User: The target is the HTH-type transcriptional repressor RspR from Spirochaetales: MKPGQFLSEQSVCEQLGLSRTPIREAFSKLANEMLVIIYPQVGTCVAPIRQELVQEARYTRWLLECGIIKKVVEQRTEEDVRWLQWSLDCQKDIVASGDSERFLEFDNEFHKKFFEISRMTLTRSLVQGLLVHFDRVRLLYLQDMDWNRTIREHTILLDAIKTYDAETAYKALDVHLGRVLTDMDILSKRYPQYFKA

The starting design is a 79-residue minibinder: MSKRHIAYQSSLSAFRLGQPLVPDEEVQKEIARALMDAVKEGLKEAKEDPDMTNAEFHNRMWDALMKALGKKIKEYKAR

In silico complex, binder last:
């Protein structure tokens, strides 16, 4: 019934200095996003990873990003290109240092920038609660991912964006995100213990 | 479940718990970094104590994440 240890609401109250009402609202939001399960009068637990939500999140990311990438190419400024290049250079340094968790942060911000360039920031905000289910899996398999391949794929994508080559940008992103889908299927079969049936 | 699994899942829950409390996106990035730093320190401590149970680790990790989140919220409100 309970997939894990209860999250201490007392620790939240003590450490954040907040009353029970805003804390209860925050936990309810997490439950609505299926990140926790609230057992009335018992407590709140971290929810197990649900494969159907992970698949929905990755499909949503794939569809949205591939759907907007040509708009990104059309609308990007030179400042946007400089920002993307800076992010990519940081990603290279982070992989070299072995800081896989920080790599995930920069990877997420690199892709999030496409929504900013295309003026789709509200859309990105509205799907954040769903997309987090993809990150739940990515964090578990950080050590199994070929981050140098990811950097090469980002480089191809950025070069296409720099040169206003919308068709190459689309194909590069489709291959990149499609490979992530295949990797996730392999990992879910290798580590079935982390997924709800 | 591994302690790494516990730490990462708890950190995502902590981040999502804190987001409505701090709408400023730049502060949310500072929070995310502080939470991940807490994860790294917690995993280091667990590696140094092989007798620590997953239940003990979960409680310690959650408390550390709440301390890191609380510190950032206090800093934000003081601005």

How does it sit on the target?

Model: All structures and effects here come from computation, not from experiment. The binder's helix 1 runs across target L30, L35, R136 and L139. Helix 2 pairs charges with target D99, E105, E109 and K112, while helix 3 covers target V12, Q15 and L16.

User: Binder Q9, in helix 1, hydrogen-bonds to target R136, including its backbone. Does Q9Y impair binding?

Model: Yes, binding is predicted to be severely impaired. The mutant cannot be placed reliably, but a bulky ring probably cannot reproduce glutamine's hydrogen bonds.

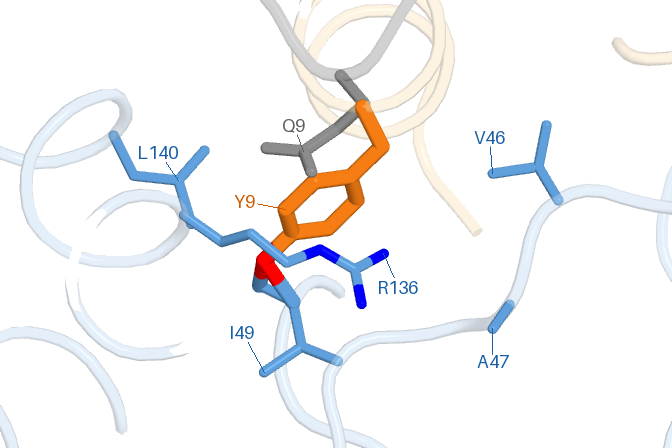
Q9Y is shown with the old side chain gray, the new one orange, and target residues including R136 and L140 blue. Dashes in these pictures mark polar contacts in a single prediction; a bond that most other predictions lack is treated as absent in the text.

User: Binder H5 rests on target L140 and Y194, and binder G70 grazes target Q15 and L16. Is H5M with G70S expected to enhance or reduce affinity?

Model: It is expected to reduce it greatly. No dependable structure emerges, and neither mutation can be blamed alone.

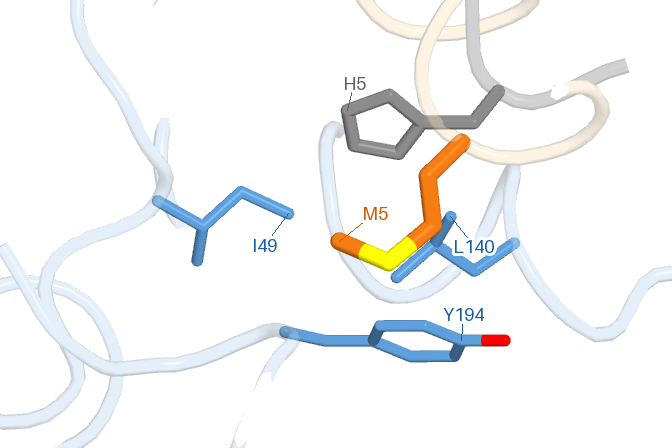
H5M is shown with target I49, L140 and Y194.

User: Binder R33, in helix 2, forms a salt bridge with target E105, and binder N59 skims target Q5 and F6. After R33E and N59K, how well does it bind?

Model: Far less well, the predictions suggest. Target E105 might repel the glutamate, but with paired mutations and an uncertain placement, that is a guess. The start remains the running best.

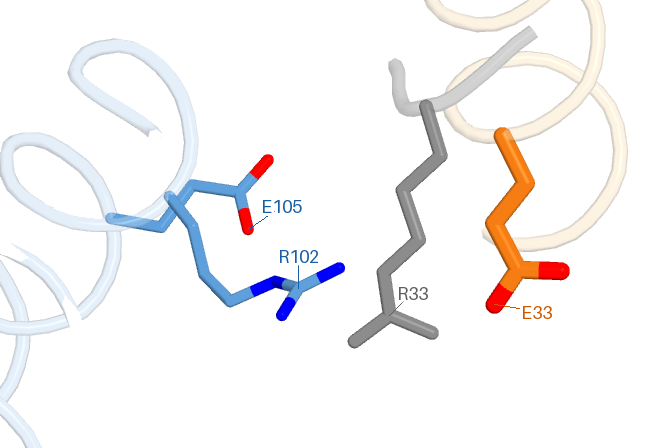
R33E is shown with target R102 and E105.

User: Binder S10, in helix 1, has no lasting contact. Is binding enhanced by S10L?

Model: Yes, predicted binding is greatly enhanced, making this the running best. The leucine only brushes target L7 and V46, but binder Y8, L12 and R16 gain contacts with target L142, D135 and Q128, respectively. Leucine favors helices and may help seat this one.

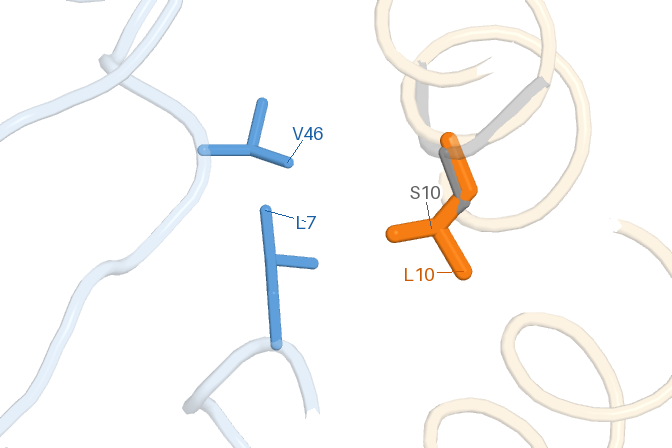
S10L is shown with target L7 and V46.

User: Binder Q9 bonds to target R136, and binder K29 forms a salt bridge with target E109. Would you estimate that adding Q9M and K29H strengthens, weakens or preserves binding?

Model: It weakens it, by the computed estimate. The methionine lies against target V46, I49, R136 and L140 without hydrogen bonding, while the histidine hydrogen-bonds to target E109. Losing glutamine's bonds would also explain Q9Y, though the lost salt bridge may contribute here.

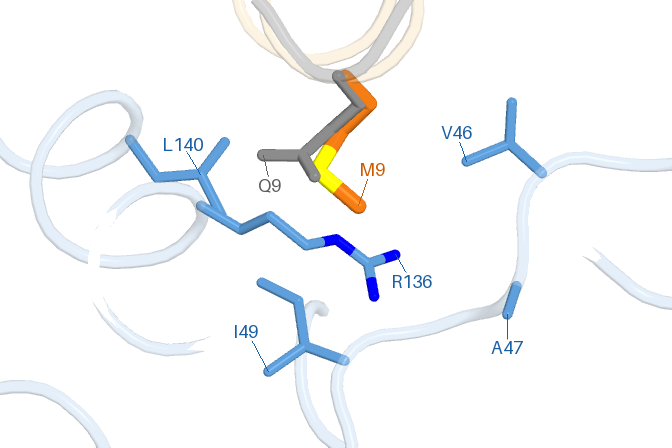
Q9M is shown with target V46, I49, R136 and L140.

User: Binder R16, in helix 1, pairs with target E33 and touches target L35 and Q128. How would binding shift with R16V?

Model: It is predicted to weaken sharply, with no trustworthy bound arrangement. Valine probably lacks the charge and reach this site favors.

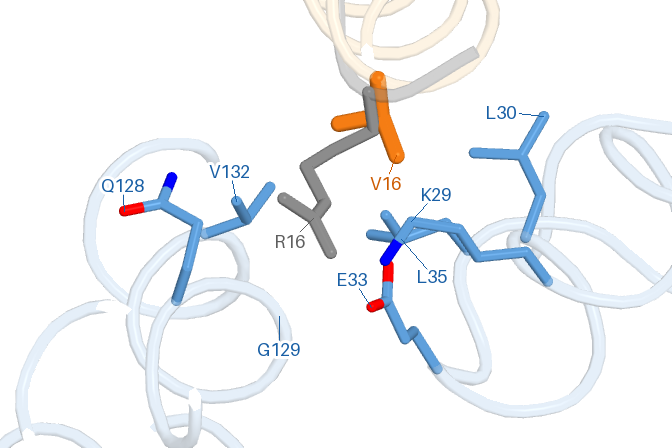
R16V is shown with target K29, E33, L35 and Q128.

User: In helix 1, binder S11 has no stable contact, and P20 touches target K29. Do S11Y and P20L impair binding?

Model: No, they improve predicted binding and join S10L in the running best. The tyrosine grazes target L139, the leucine settles against target A26, K29 and L30, and binder L21 gains contacts with target L18, P22 and A26. Broader nonpolar packing probably helps, though neither mutation can be credited separately.

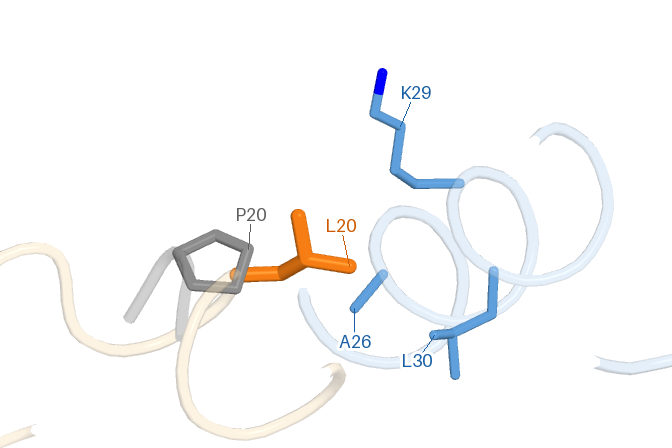
P20L is shown with target A26, K29 and L30.

User: Binder Y8, in helix 1, hydrogen-bonds to target E101 and leans on target L139 and L142. Should Y8M raise or lower affinity?

Model: It is expected to do neither, so Y8 stays. Methionine still touches target E101 and L139, and binder R4 gains a hydrogen bond to the target's L139 backbone, perhaps offsetting the lost one.

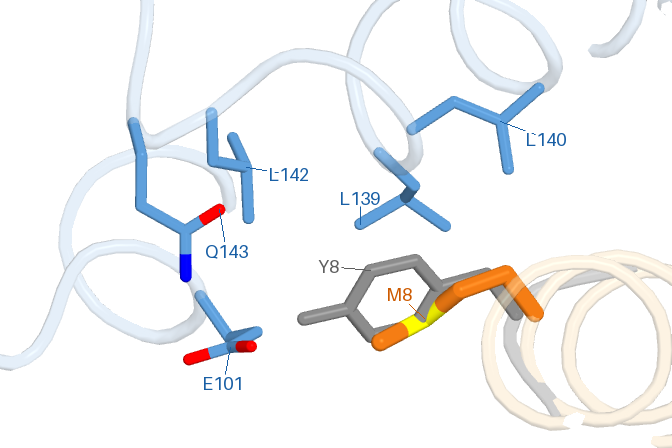
Y8M is shown with target E101, L139 and L142.

User: Binder L20 covers target A26, K29 and L30, while binder M66, in helix 3, meets target V12 and Q15. How well does it bind after L20R and M66E?

Model: Less well than the running best, as modelled. The arginine pairs with target E33 but leaves target L30. The glutamate hydrogen-bonds to target S11, while binder D63 loses its bond there. Charge may be poorly tolerated at either partly nonpolar site.

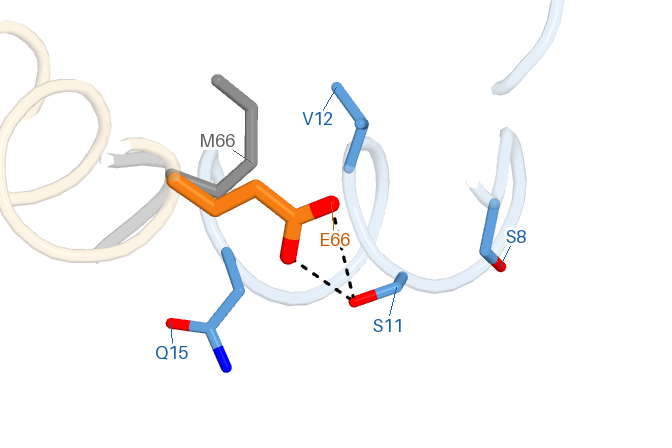
M66E is shown with target S11, V12 and Q15.

User: Binder G70, in helix 3, scarcely reaches target Q15 and L16. Does G70L enhance binding?

Model: No, predicted binding is diminished. Leucine contacts both residues, but binder M66 loses target Q15. The larger side chain may disturb its neighbor's fit.

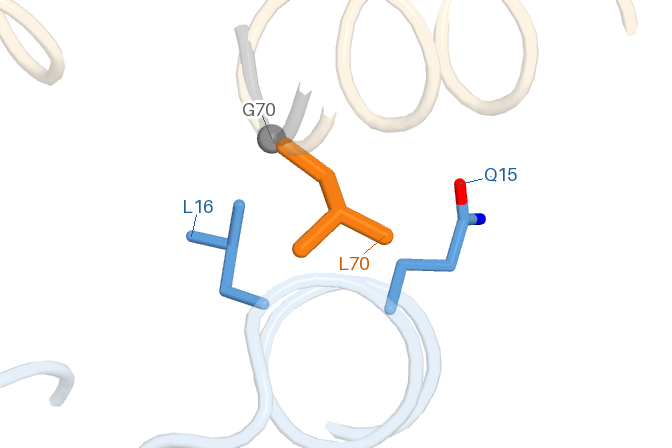
G70L is shown with target Q15 and L16.

User: Binder S13, in helix 1, lightly touches target L30, L35, V36 and V46. What is your estimate for S13V: stronger, weaker or unchanged binding?

Model: Stronger, by this prediction, and the running best takes it on. Valine nestles against target V36 and V46, and the backbone of binder S2 gains a hydrogen bond to target Y194. A small nonpolar group likely suits this hydrophobic patch better than a hydroxyl.

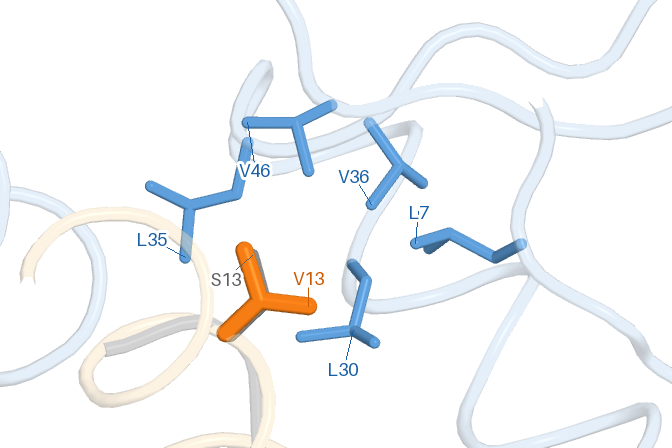
S13V is shown with target L30, L35, V36 and V46.

User: Binder R4, in helix 1, forms a salt bridge with target E101. How would R4H shift binding?

Model: Predicted binding hardly shifts, so R4 stays. Histidine makes no persistent contact, suggesting that this bridge contributes little.

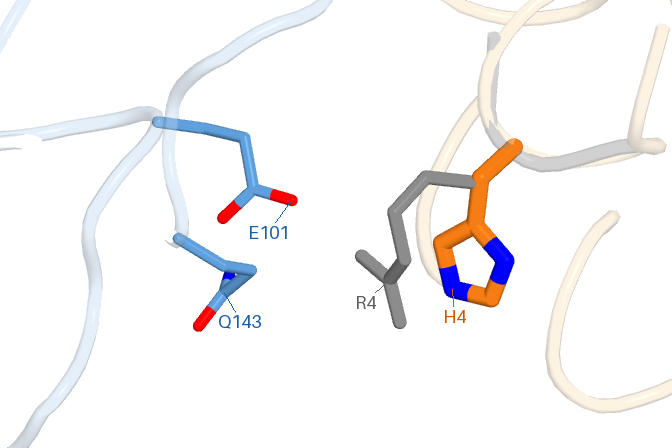
R4H is shown with target E101 and Q143.

User: Binder R33 pairs with target E105 near target R102, and binder A55, in helix 3, grazes target Q5. Do R33N and A55L impair binding?

Model: No, modelled binding is left intact, though neither is carried forward. Asparagine only skims target R102 and E105, while leucine rests on target Q5. Less repulsion from target R102, or the added packing, may balance the lost bridge.

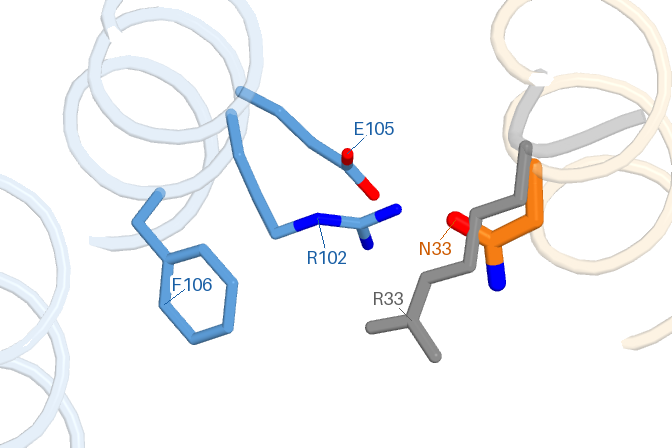
R33N is shown with target R102, E105 and F106.

User: In the running best, R16 pairs with target E33 and touches target L30, L35 and Q128. Is R16V expected to enhance or reduce affinity here?

Model: It is expected to reduce it. Valine contacts target L30, L35 and V132, but the salt bridge disappears, and binder L17 and Q19 lose target L30 and Q128, respectively. Arginine's charge and length again seem to matter.

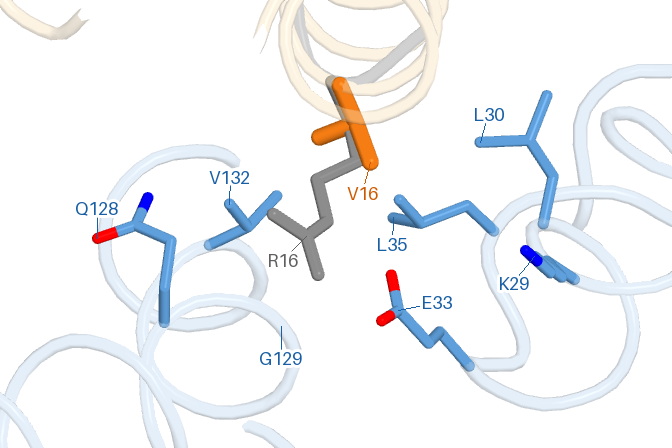
R16V is shown with target L30, E33, L35 and V132.

User: Binder R33 still has its salt bridge to target E105. Is binding enhanced by R33H?

Model: No, it is predicted to be essentially unaltered, so R33 stays. Histidine touches and hydrogen-bonds to target E105, apparently an adequate substitute.

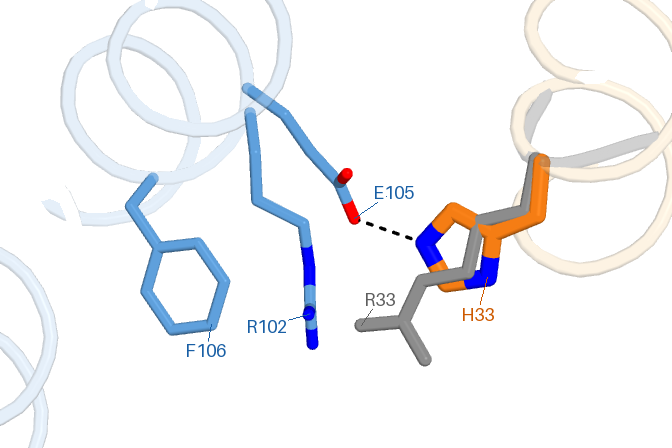
R33H is shown with target R102, E105 and F106.

User: Which design is best overall?

Model: The one carrying S10L, S11Y, S13V and P20L, predicted to bind far better than the start: MSKRHIAYQLYLVAFRLGQLLVPDEEVQKEIARALMDAVKEGLKEAKEDPDMTNAEFHNRMWDALMKALGKKIKEYKAR

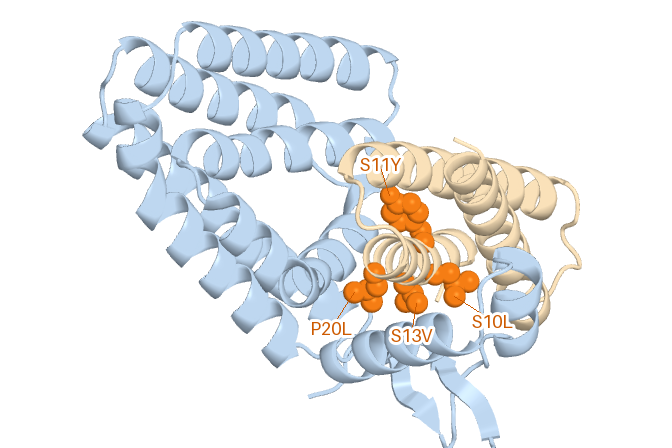
The final complex shows the target in pale blue, the binder in pale orange, and the mutated side chains as orange spheres.

User: What does this target want from a binder?

Model: The predictions favor a helix 1 that combines polar anchors with nonpolar packing. Binder Q9 supplies an amide for target R136, and binder R16 a long, positive side chain for target E33. Leucine is favored at binder position 10, valine at 13, and Y11 with L20 as a pair. In helix 3, binder W62 and M66 cover target V12, though their individual contributions are untested.

Binder position 4 tolerates histidine, 8 methionine, and 33 histidine or, alongside A55L, asparagine. The predictions disfavor tyrosine at 9, valine at 16 and leucine at 70. They also disfavor H5M with G70S, R33E with N59K, Q9M with K29H, and L20R with M66E, without showing which partner is responsible.